User: What surface does this 76-residue minibinder cover on its target, phage tail assembly chaperone protein E (or 41 or 14), possibly a single domain of it?

Target: MFKINQAPTFTRDVSIQIPDGEGFTEAELKTTFRAMPISEADGFDLSTGSGTLDFLKAVVVSFDNLVDDDDNPVPSTPEQISQELDKAYIRLGLVSGYFKGLHKGTLGN

Starting binder: QSASISLEQFRSGLQAIANALIEMAEEGGAPPQVAALADYVISDFYEEFREHSGEGEETARKAPAEHLERVYRAAR

Here is the predicted structure of the unmutated complex.
């Protein structure tokens, strides 16, 4: 018996390099991604910034560790995901994390 | 069954990484911090691919340097 009913997902603690004065501060963004089929991925132009943004919107399912300035949990709504994806340093980490995860860079994840 | 991503997926990922770095550099004439970050992120990504695929082909080996040059040009 083979079940075909769920899009595969995987979760990673994605390393985000946050601009901070003289350099960068590293933080982890716990992200659940959808493993996008190659045929669907062909519909995105990763050679452009807008195509990369659209790709990330399609593969990011949730951010699982968001907090506000008072450390209160922030829901991972589509609007919140879009706000985070507006930041280039977030997109950098997520692209790297997605393809590393797809490549099985973290065994068992 | 191979656990590695395809060469095409590696190329797409690296291109998207470089584009994100270029976007970071656009903000204020590309501070030296973005150039240093590009070295780290691109090298780390290539080494991850190499480690899990066994070895990269010659074309894949040259792609990191090509994308670094793109980022450095945007950083000027």
């Amino acid at each position: 018996m083979f079940k075909i009913n769920q899009a595969p997902t995987f979760t990673r603690d994605v390393s985000i390099q946050i601009p901070d004065g003289e350099g960068f501060t590293e933080a982890e963004l716990k992200t659940t991604f959808r493993a996008m089929p190659i045929s669907e991925a062909d519909g995105f132009d990763l050679s452009t910034g807008s195509g990369t943004l659209d790709f990330l919107k399609a593969v990011v399912v949730s951010f699982d560790n968001l907090v506000d300035d008072d450390d209160n949990p922030v829901p991972s709504t589509p609007e919140q995901i879009s706000q985070e994806l507006d930041k280039a340093y977030i997109r950098l980490g997520l692209v790297s994390g997605y393809f590393k995860g797809l490549h099985k860079g973290t065994l068992g994840n | 069954q191979s656990a590695s991503i395809s060469l095409e997926q590696f190329r797409s990922g690296l291109q998207a990484i470089a584009n994100a770095l270029i976007e970071m550099a656009e903000e204020g004439g590309a501070p030296p911090q973005v150039a240093a970050l590009a070295d780290y992120v691109i090298s780390d990504f290539y080494e991850e691919f190499r480690e899990h695929s066994g070895e990269g082909e010659e074309t894949a080996r040259k792609a990191p340097a090509e994308h670094l040059e793109r980022v450095y040009r945007a950083a000027r």

Advisor: It covers a largely helical face, including the target's Leu92, Val95 and Phe99, flanked by charged residues, loops and strands. The binder meets it with helices 1 and 2. All structures and outcomes here are computed, and none is measured.

User: The first candidate swaps binder leucine 21 to alanine and phenylalanine 49 to tyrosine. How does its predicted binding stack up against the starting parent sequence?

Advisor: Behind it. In the parent, Leu21 rests on target Leu92 and Phe49 grazes target His103. The candidate has no reliable pose. Shrinking Leu21 may cost hydrophobic packing, but either swap could be responsible.

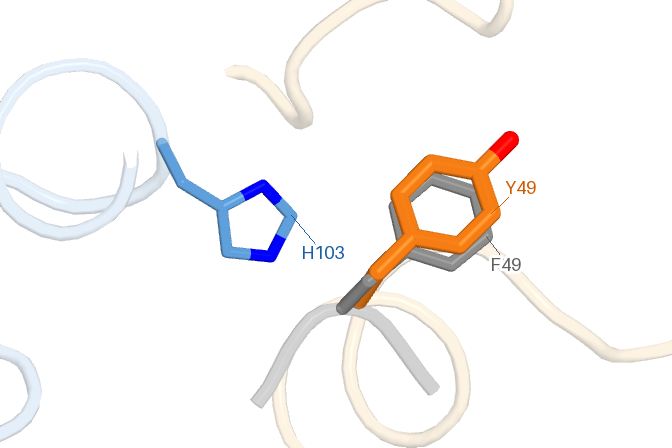
Phenylalanine 49 to tyrosine near target His103, with the old side chain gray, the new one orange and target residues blue. Only one of the repeated predictions is pictured each time, with dashes for its possible hydrogen bonds; a bond that most other predictions lack is treated as absent in the text.

User: Describe the change in predicted affinity from histidine 52 to asparagine.

Advisor: It holds about steady. This helix 2 histidine lies against target His103, while asparagine finds no consistent partner, so the contact seems dispensable. The parent stays.

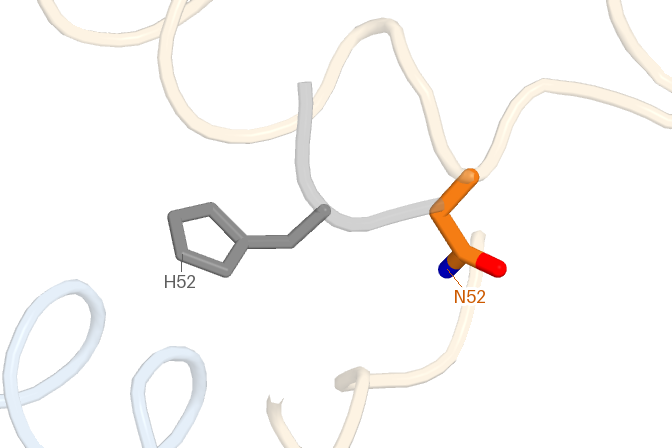
Histidine 52 to asparagine, with the old binder overlaid on the new pose and no target residue near enough to draw.

User: Does leucine 21 to phenylalanine compromise predicted binding?

Advisor: Yes, severely. The helix 1 contact with target Leu92 gives way to an uncertain pose. Both side chains are hydrophobic, so shape probably matters, with the rigid ring fitting poorly where leucine sits.

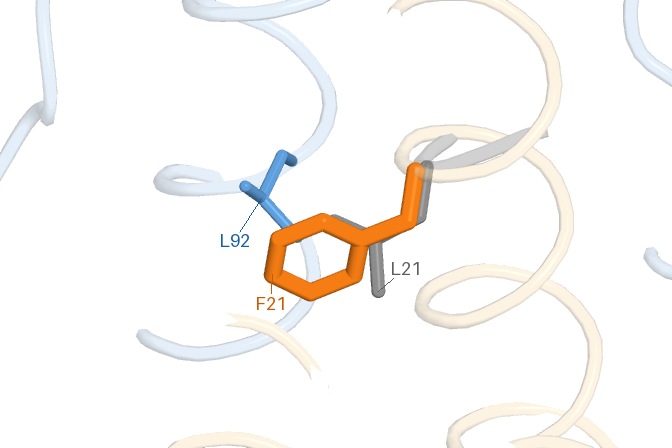
Leucine 21 to phenylalanine beside target Leu92.

User: How does phenylalanine 45 to alanine compare with the parent in modelled binding?

Advisor: Far behind it. From helix 2, Phe45 presses against target Phe99 and Lys100, and with alanine the binder cannot be placed reliably. A methyl group presumably cannot replace a ring covering an aromatic neighbor and a lysine's hydrocarbon stem.

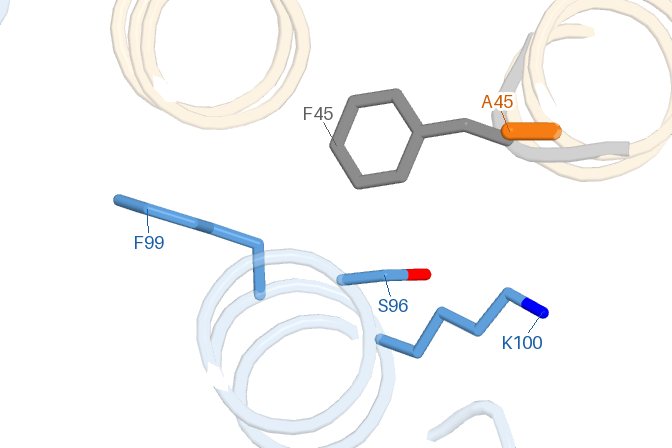
Phenylalanine 45 to alanine, overlaid on the earlier design's pose, with target Ser96, Phe99 and Lys100.

User: What happens to predicted affinity with leucine 37 to arginine?

Advisor: It falls. Leu37, in helix 2, meets the target's strand residues Gln17 and Phe24, while the arginine candidate lacks a dependable pose. A long, charged side chain may suit this partly nonpolar patch poorly.

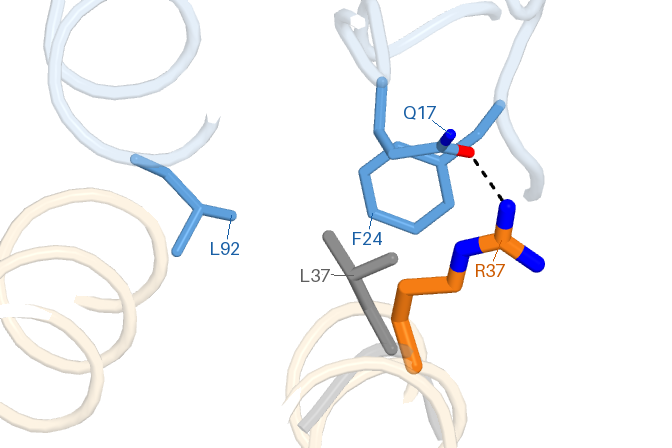
Leucine 37 to arginine near target Gln17, Phe24 and Leu92.

User: Is glutamate 48 to asparagine expected to compromise binding?

Advisor: No, it's a predicted improvement, and this becomes the parent sequence. The helix 2 glutamate only brushes target Lys100 and His103, whereas asparagine settles against Lys100. Binder Gln9 also gains target Phe99, and binder Phe45 gains target Ser96. Losing an acid near lysine might seem costly, but it forms no salt bridge, and the shorter, neutral amide may fit more closely.

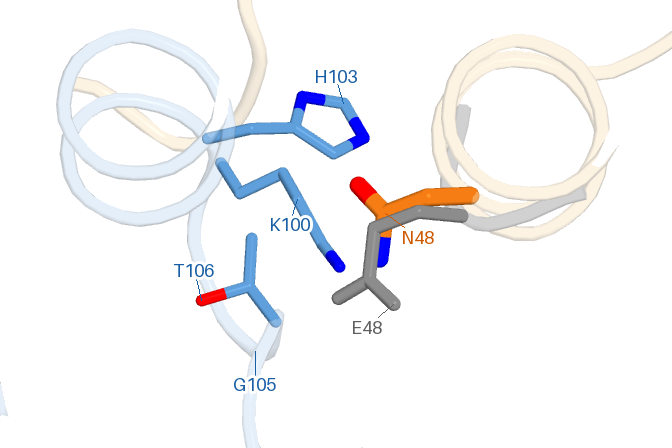
Glutamate 48 to asparagine near target Lys100 and His103.

User: Where does glutamate 8 to arginine stand against that parent in predicted binding?

Advisor: Ahead of it, so the swap is kept. Glu8 in helix 1 puts a negative charge near target Asp42. Arginine forms a salt bridge there and leans on target Ile38, probably turning repulsion into attraction. Binder Ser12, Gln15 and Phe45 pick up contacts too, although binder Ile5 lets go of target Leu102 and His103.

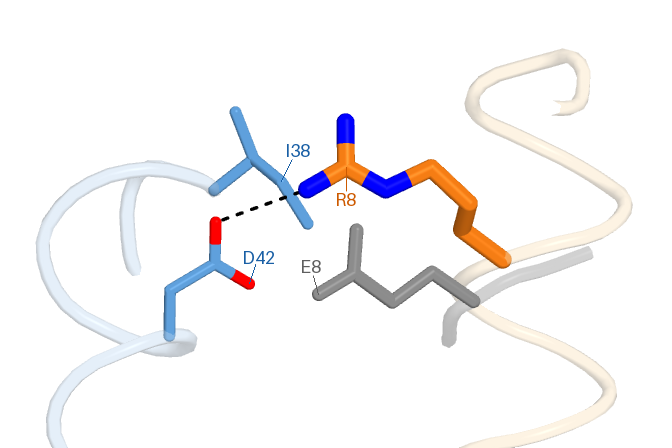
Glutamate 8 to arginine with target Ile38 and Asp42.

User: Describe predicted affinity after methionine 24 to glycine together with leucine 37 to tyrosine.

Advisor: It falls sharply, and no trustworthy pose emerges. In the parent, Met24 of helix 1 spans target Phe24, Ala88, Tyr89 and Leu92, and Leu37 lies against the strands. Glycine removes a side chain and tends to weaken helices, while tyrosine adds bulk. Their effects cannot be separated.

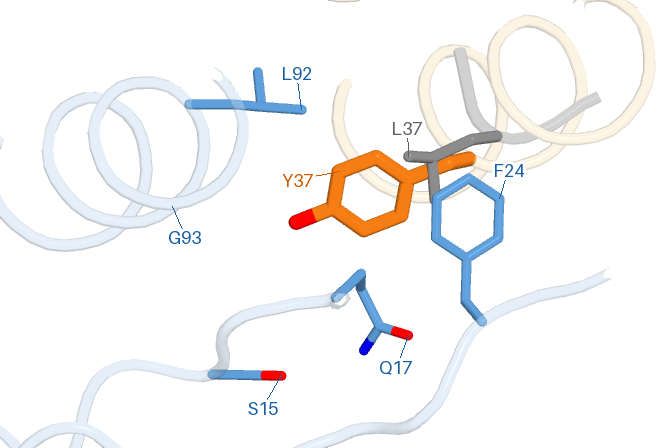
Leucine 37 to tyrosine near target Gln17, Phe24 and Leu92.

User: Does glutamine 33 to aspartate hurt modelled binding?

Advisor: No, it roughly matches the parent, which stays. Gln33 in helix 2 contacts target Glu22 and Phe24, and the shorter aspartate hardly reaches them. That packing appears to contribute little.

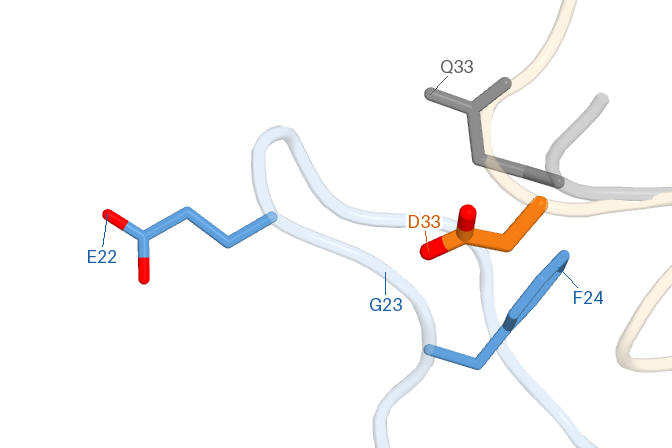
Glutamine 33 to aspartate beside target Glu22, Gly23 and Phe24.

User: How does serine 12 to leucine stack up in predicted binding?

Advisor: Ahead, making it the new parent sequence. Serine in this helix 1 position touches only target Phe99. Leucine keeps that contact and reaches target Ala41 and Leu46, plausibly filling a hydrophobic hollow that a small polar residue leaves open.

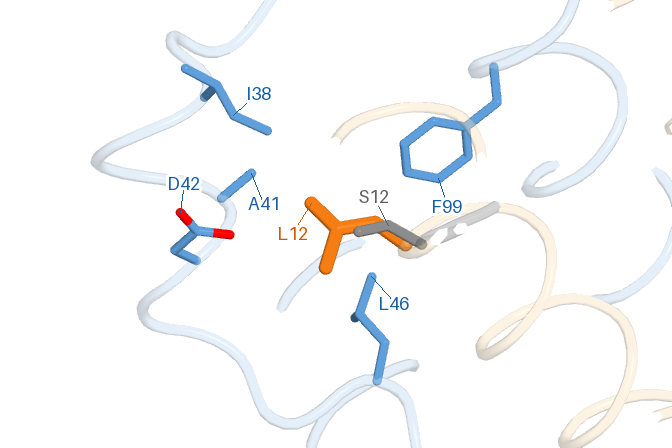
Serine 12 to leucine among target Ile38, Ala41, Leu46 and Phe99.

User: How does predicted affinity respond to asparagine 19 to threonine plus glycine 29 to tyrosine?

Advisor: It rises, and both swaps carry forward. In helix 1, Thr19 keeps asparagine's packing on target Ser47 and Thr48, while the hydrogen bond moves from the backbone of target Thr48 to that of Leu46. In the binder's loop, Gly29 has no lasting contact, but tyrosine lies against target Pro19, a favorable partner for aromatic rings.

Binder Gln33 also gains a hydrogen bond to target Gly23's backbone, and target Leu92 trades binder Met24 for Leu37. Neither swap can take the credit alone.

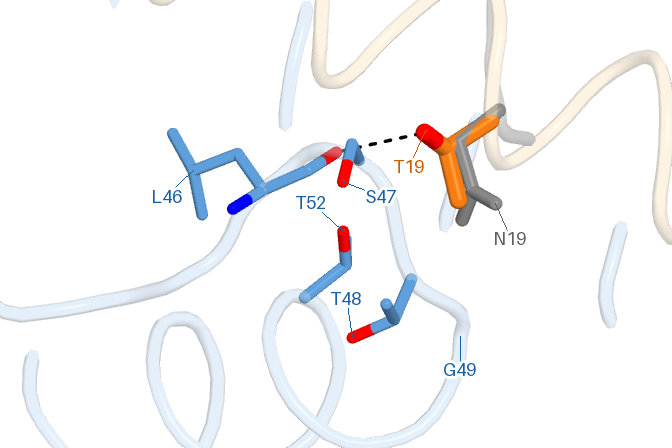
Asparagine 19 to threonine beside target Leu46, Ser47 and Thr48.

User: Does valine 41 to phenylalanine compromise predicted binding?

Advisor: No, it's about even, and valine stays. Val41 in helix 2 touches target Leu92. The ring adds target Gln17, Gly93 and Ser96, but binder Leu12 loses target Ile38. The changes may offset each other, and a wider footprint need not mean an improvement.

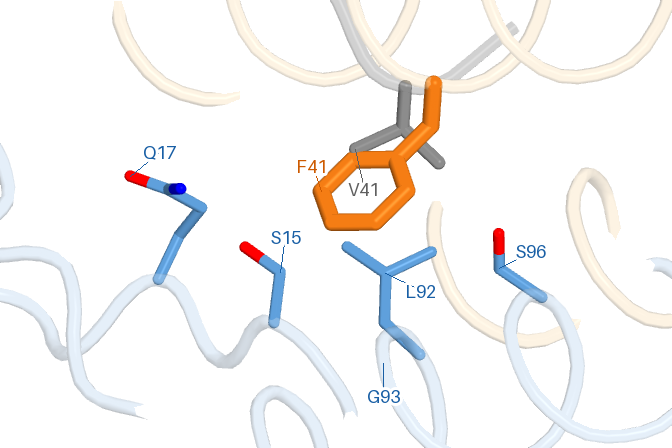
Valine 41 to phenylalanine near target Gln17, Leu92, Gly93 and Ser96.

User: How do leucine 21 to tryptophan and glutamate 23 to proline together compare in modelled binding?

Advisor: Far behind the parent, with no reliable pose. Leu21 normally contacts target Leu92, and Glu23 forms a salt bridge with target Arg91. Tryptophan is even bulkier than the phenylalanine tried at 21, while proline removes the charge and may distort helix 1. Either could be enough.

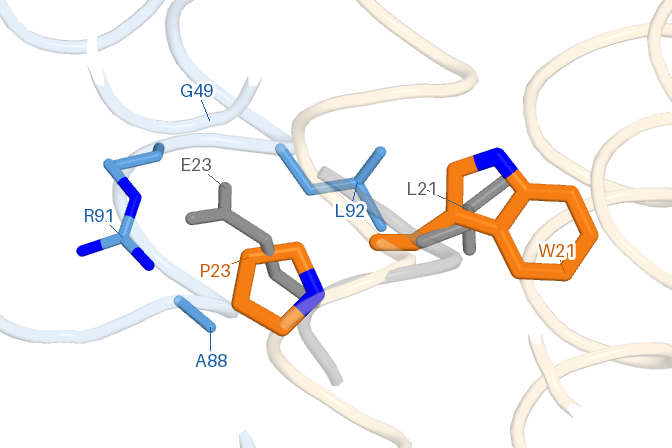
Leucine 21 to tryptophan and glutamate 23 to proline near target Ala88, Arg91 and Leu92.

User: Describe the change in predicted affinity from leucine 37 to phenylalanine.

Advisor: It falls. The ring keeps leucine's contacts with target Gln17, Phe24 and Leu92 and adds Pro19. Binder Ile17, Gln33 and Tyr40 gain contacts as well, while binder Leu12 loses target Ile38. The contacts don't clearly explain the drop. With arginine and tyrosine also in poorer candidates, this site may prefer leucine's size and shape.

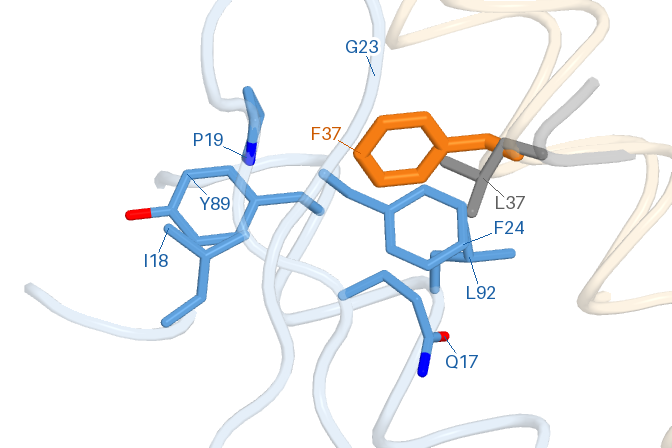
Leucine 37 to phenylalanine among target Gln17, Pro19, Phe24 and Leu92.

User: Is glutamine 9 to glutamate predicted to weaken binding?

Advisor: No, it roughly matches the parent, which stays. Both helix 1 side chains touch target Ile38, and glutamate adds Leu102. They are similar in shape, and the new charge finds no salt bridge, which may explain the tie.

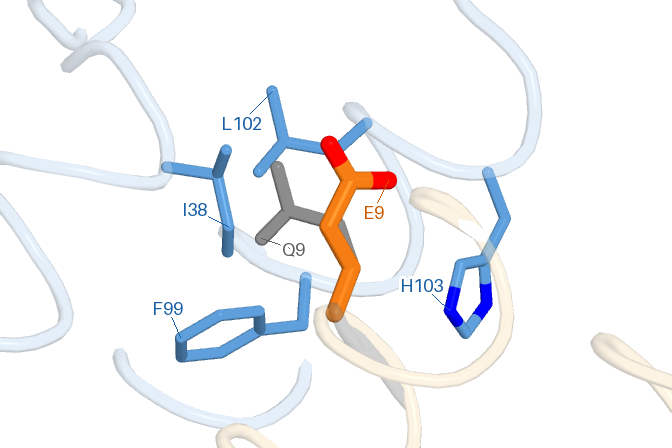
Glutamine 9 to glutamate near target Ile38 and Leu102.

User: Where does predicted binding stand with alanine 20 to threonine and histidine 52 to asparagine?

Advisor: Roughly level, so neither is kept. In helix 1, threonine extends alanine's contact with target Leu92 to Ala88 and Arg91. His52 now lies on target Lys104, and asparagine touches both that residue and His103. Since the swap at 52 is also neutral alone, both positions seem tolerant of these changes.

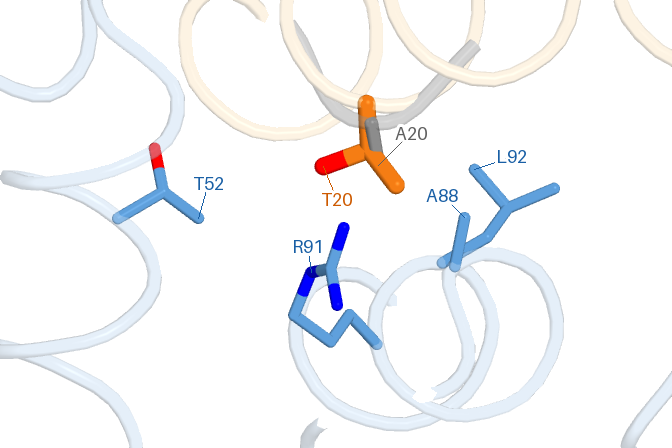
Alanine 20 to threonine near target Ala88, Arg91 and Leu92.

User: What do glutamine 15 to glutamate and isoleucine 17 to leucine do to predicted affinity?

Advisor: It holds about steady, leaving the parent in place. Position 15 stays against target Leu46 and Ser47, and position 17 keeps target Val95 and Ser96 while adding Leu92. Both helix 1 swaps roughly preserve size, which probably preserves the fit.

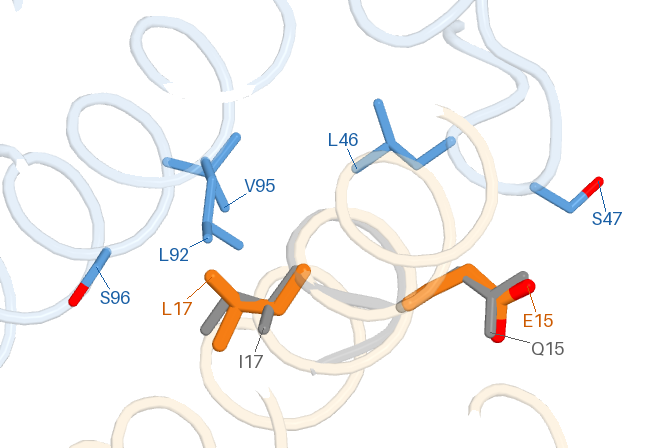
Glutamine 15 to glutamate and isoleucine 17 to leucine near target Leu46, Ser47, Leu92, Val95 and Ser96.

User: Does tyrosine 40 to leucine compromise modelled binding?

Advisor: No, it's about equal, and tyrosine stays. Either residue reaches target Gln17 from helix 2, so the ring and hydroxyl appear unnecessary.

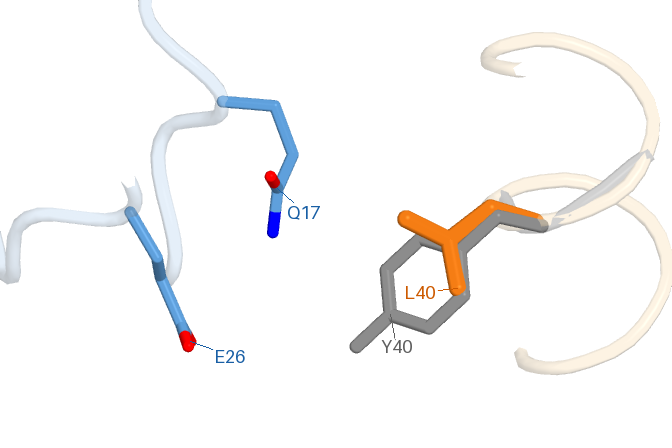
Tyrosine 40 to leucine with target Gln17 and Glu26.

User: Which design is best overall, and what does this target want?

Advisor: The best carries glutamate 8 to arginine, serine 12 to leucine, asparagine 19 to threonine, glycine 29 to tyrosine and glutamate 48 to asparagine. It is predicted to bind far better than the start, with a confidently modelled interface.

Final binder: QSASISLRQFRLGLQAIATALIEMAEEGYAPPQVAALADYVISDFYENFREHSGEGEETARKAPAEHLERVYRAAR

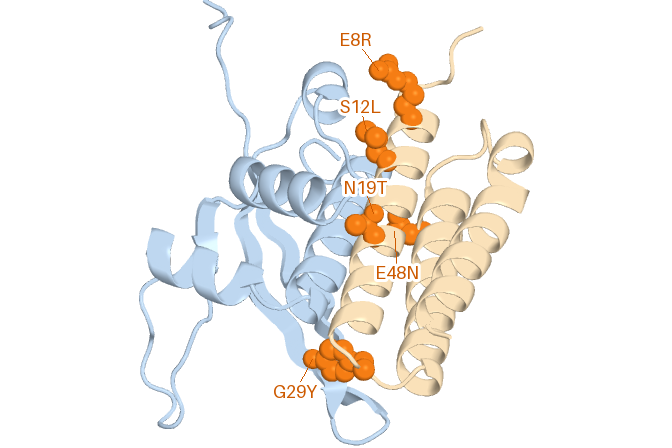
The final complex, with the target pale blue, the binder pale orange and side chains that differ from the start as orange spheres.

The predictions favor a hydrophobic center with well-matched shapes: binder Leu21 and Leu37 around target Leu92, a large ring at binder 45 against target Phe99 and Lys100, and binder Leu12 among target Ile38, Ala41, Leu46 and Phe99.

Around it, they favor arginine at binder 8 facing target Asp42 and a small neutral amide at binder 48, which in the final model also hydrogen-bonds to target His103. Binder Thr19 and Tyr29 are favored as a pair. Binder Glu23 and Glu27 form salt bridges with target Arg91, as binder Asp44 does with target Lys100, though none is tested alone. Binder positions 9, 15, 17, 20, 33, 40, 41 and 52 tolerate the swaps tried.

The predictions argue against aromatic bulk at binder 21 or 37, arginine at 37, shrinking Phe45 to alanine and placing an acid opposite target Asp42. Glycine or proline within helix 1 also looks risky, though that evidence comes only from paired swaps.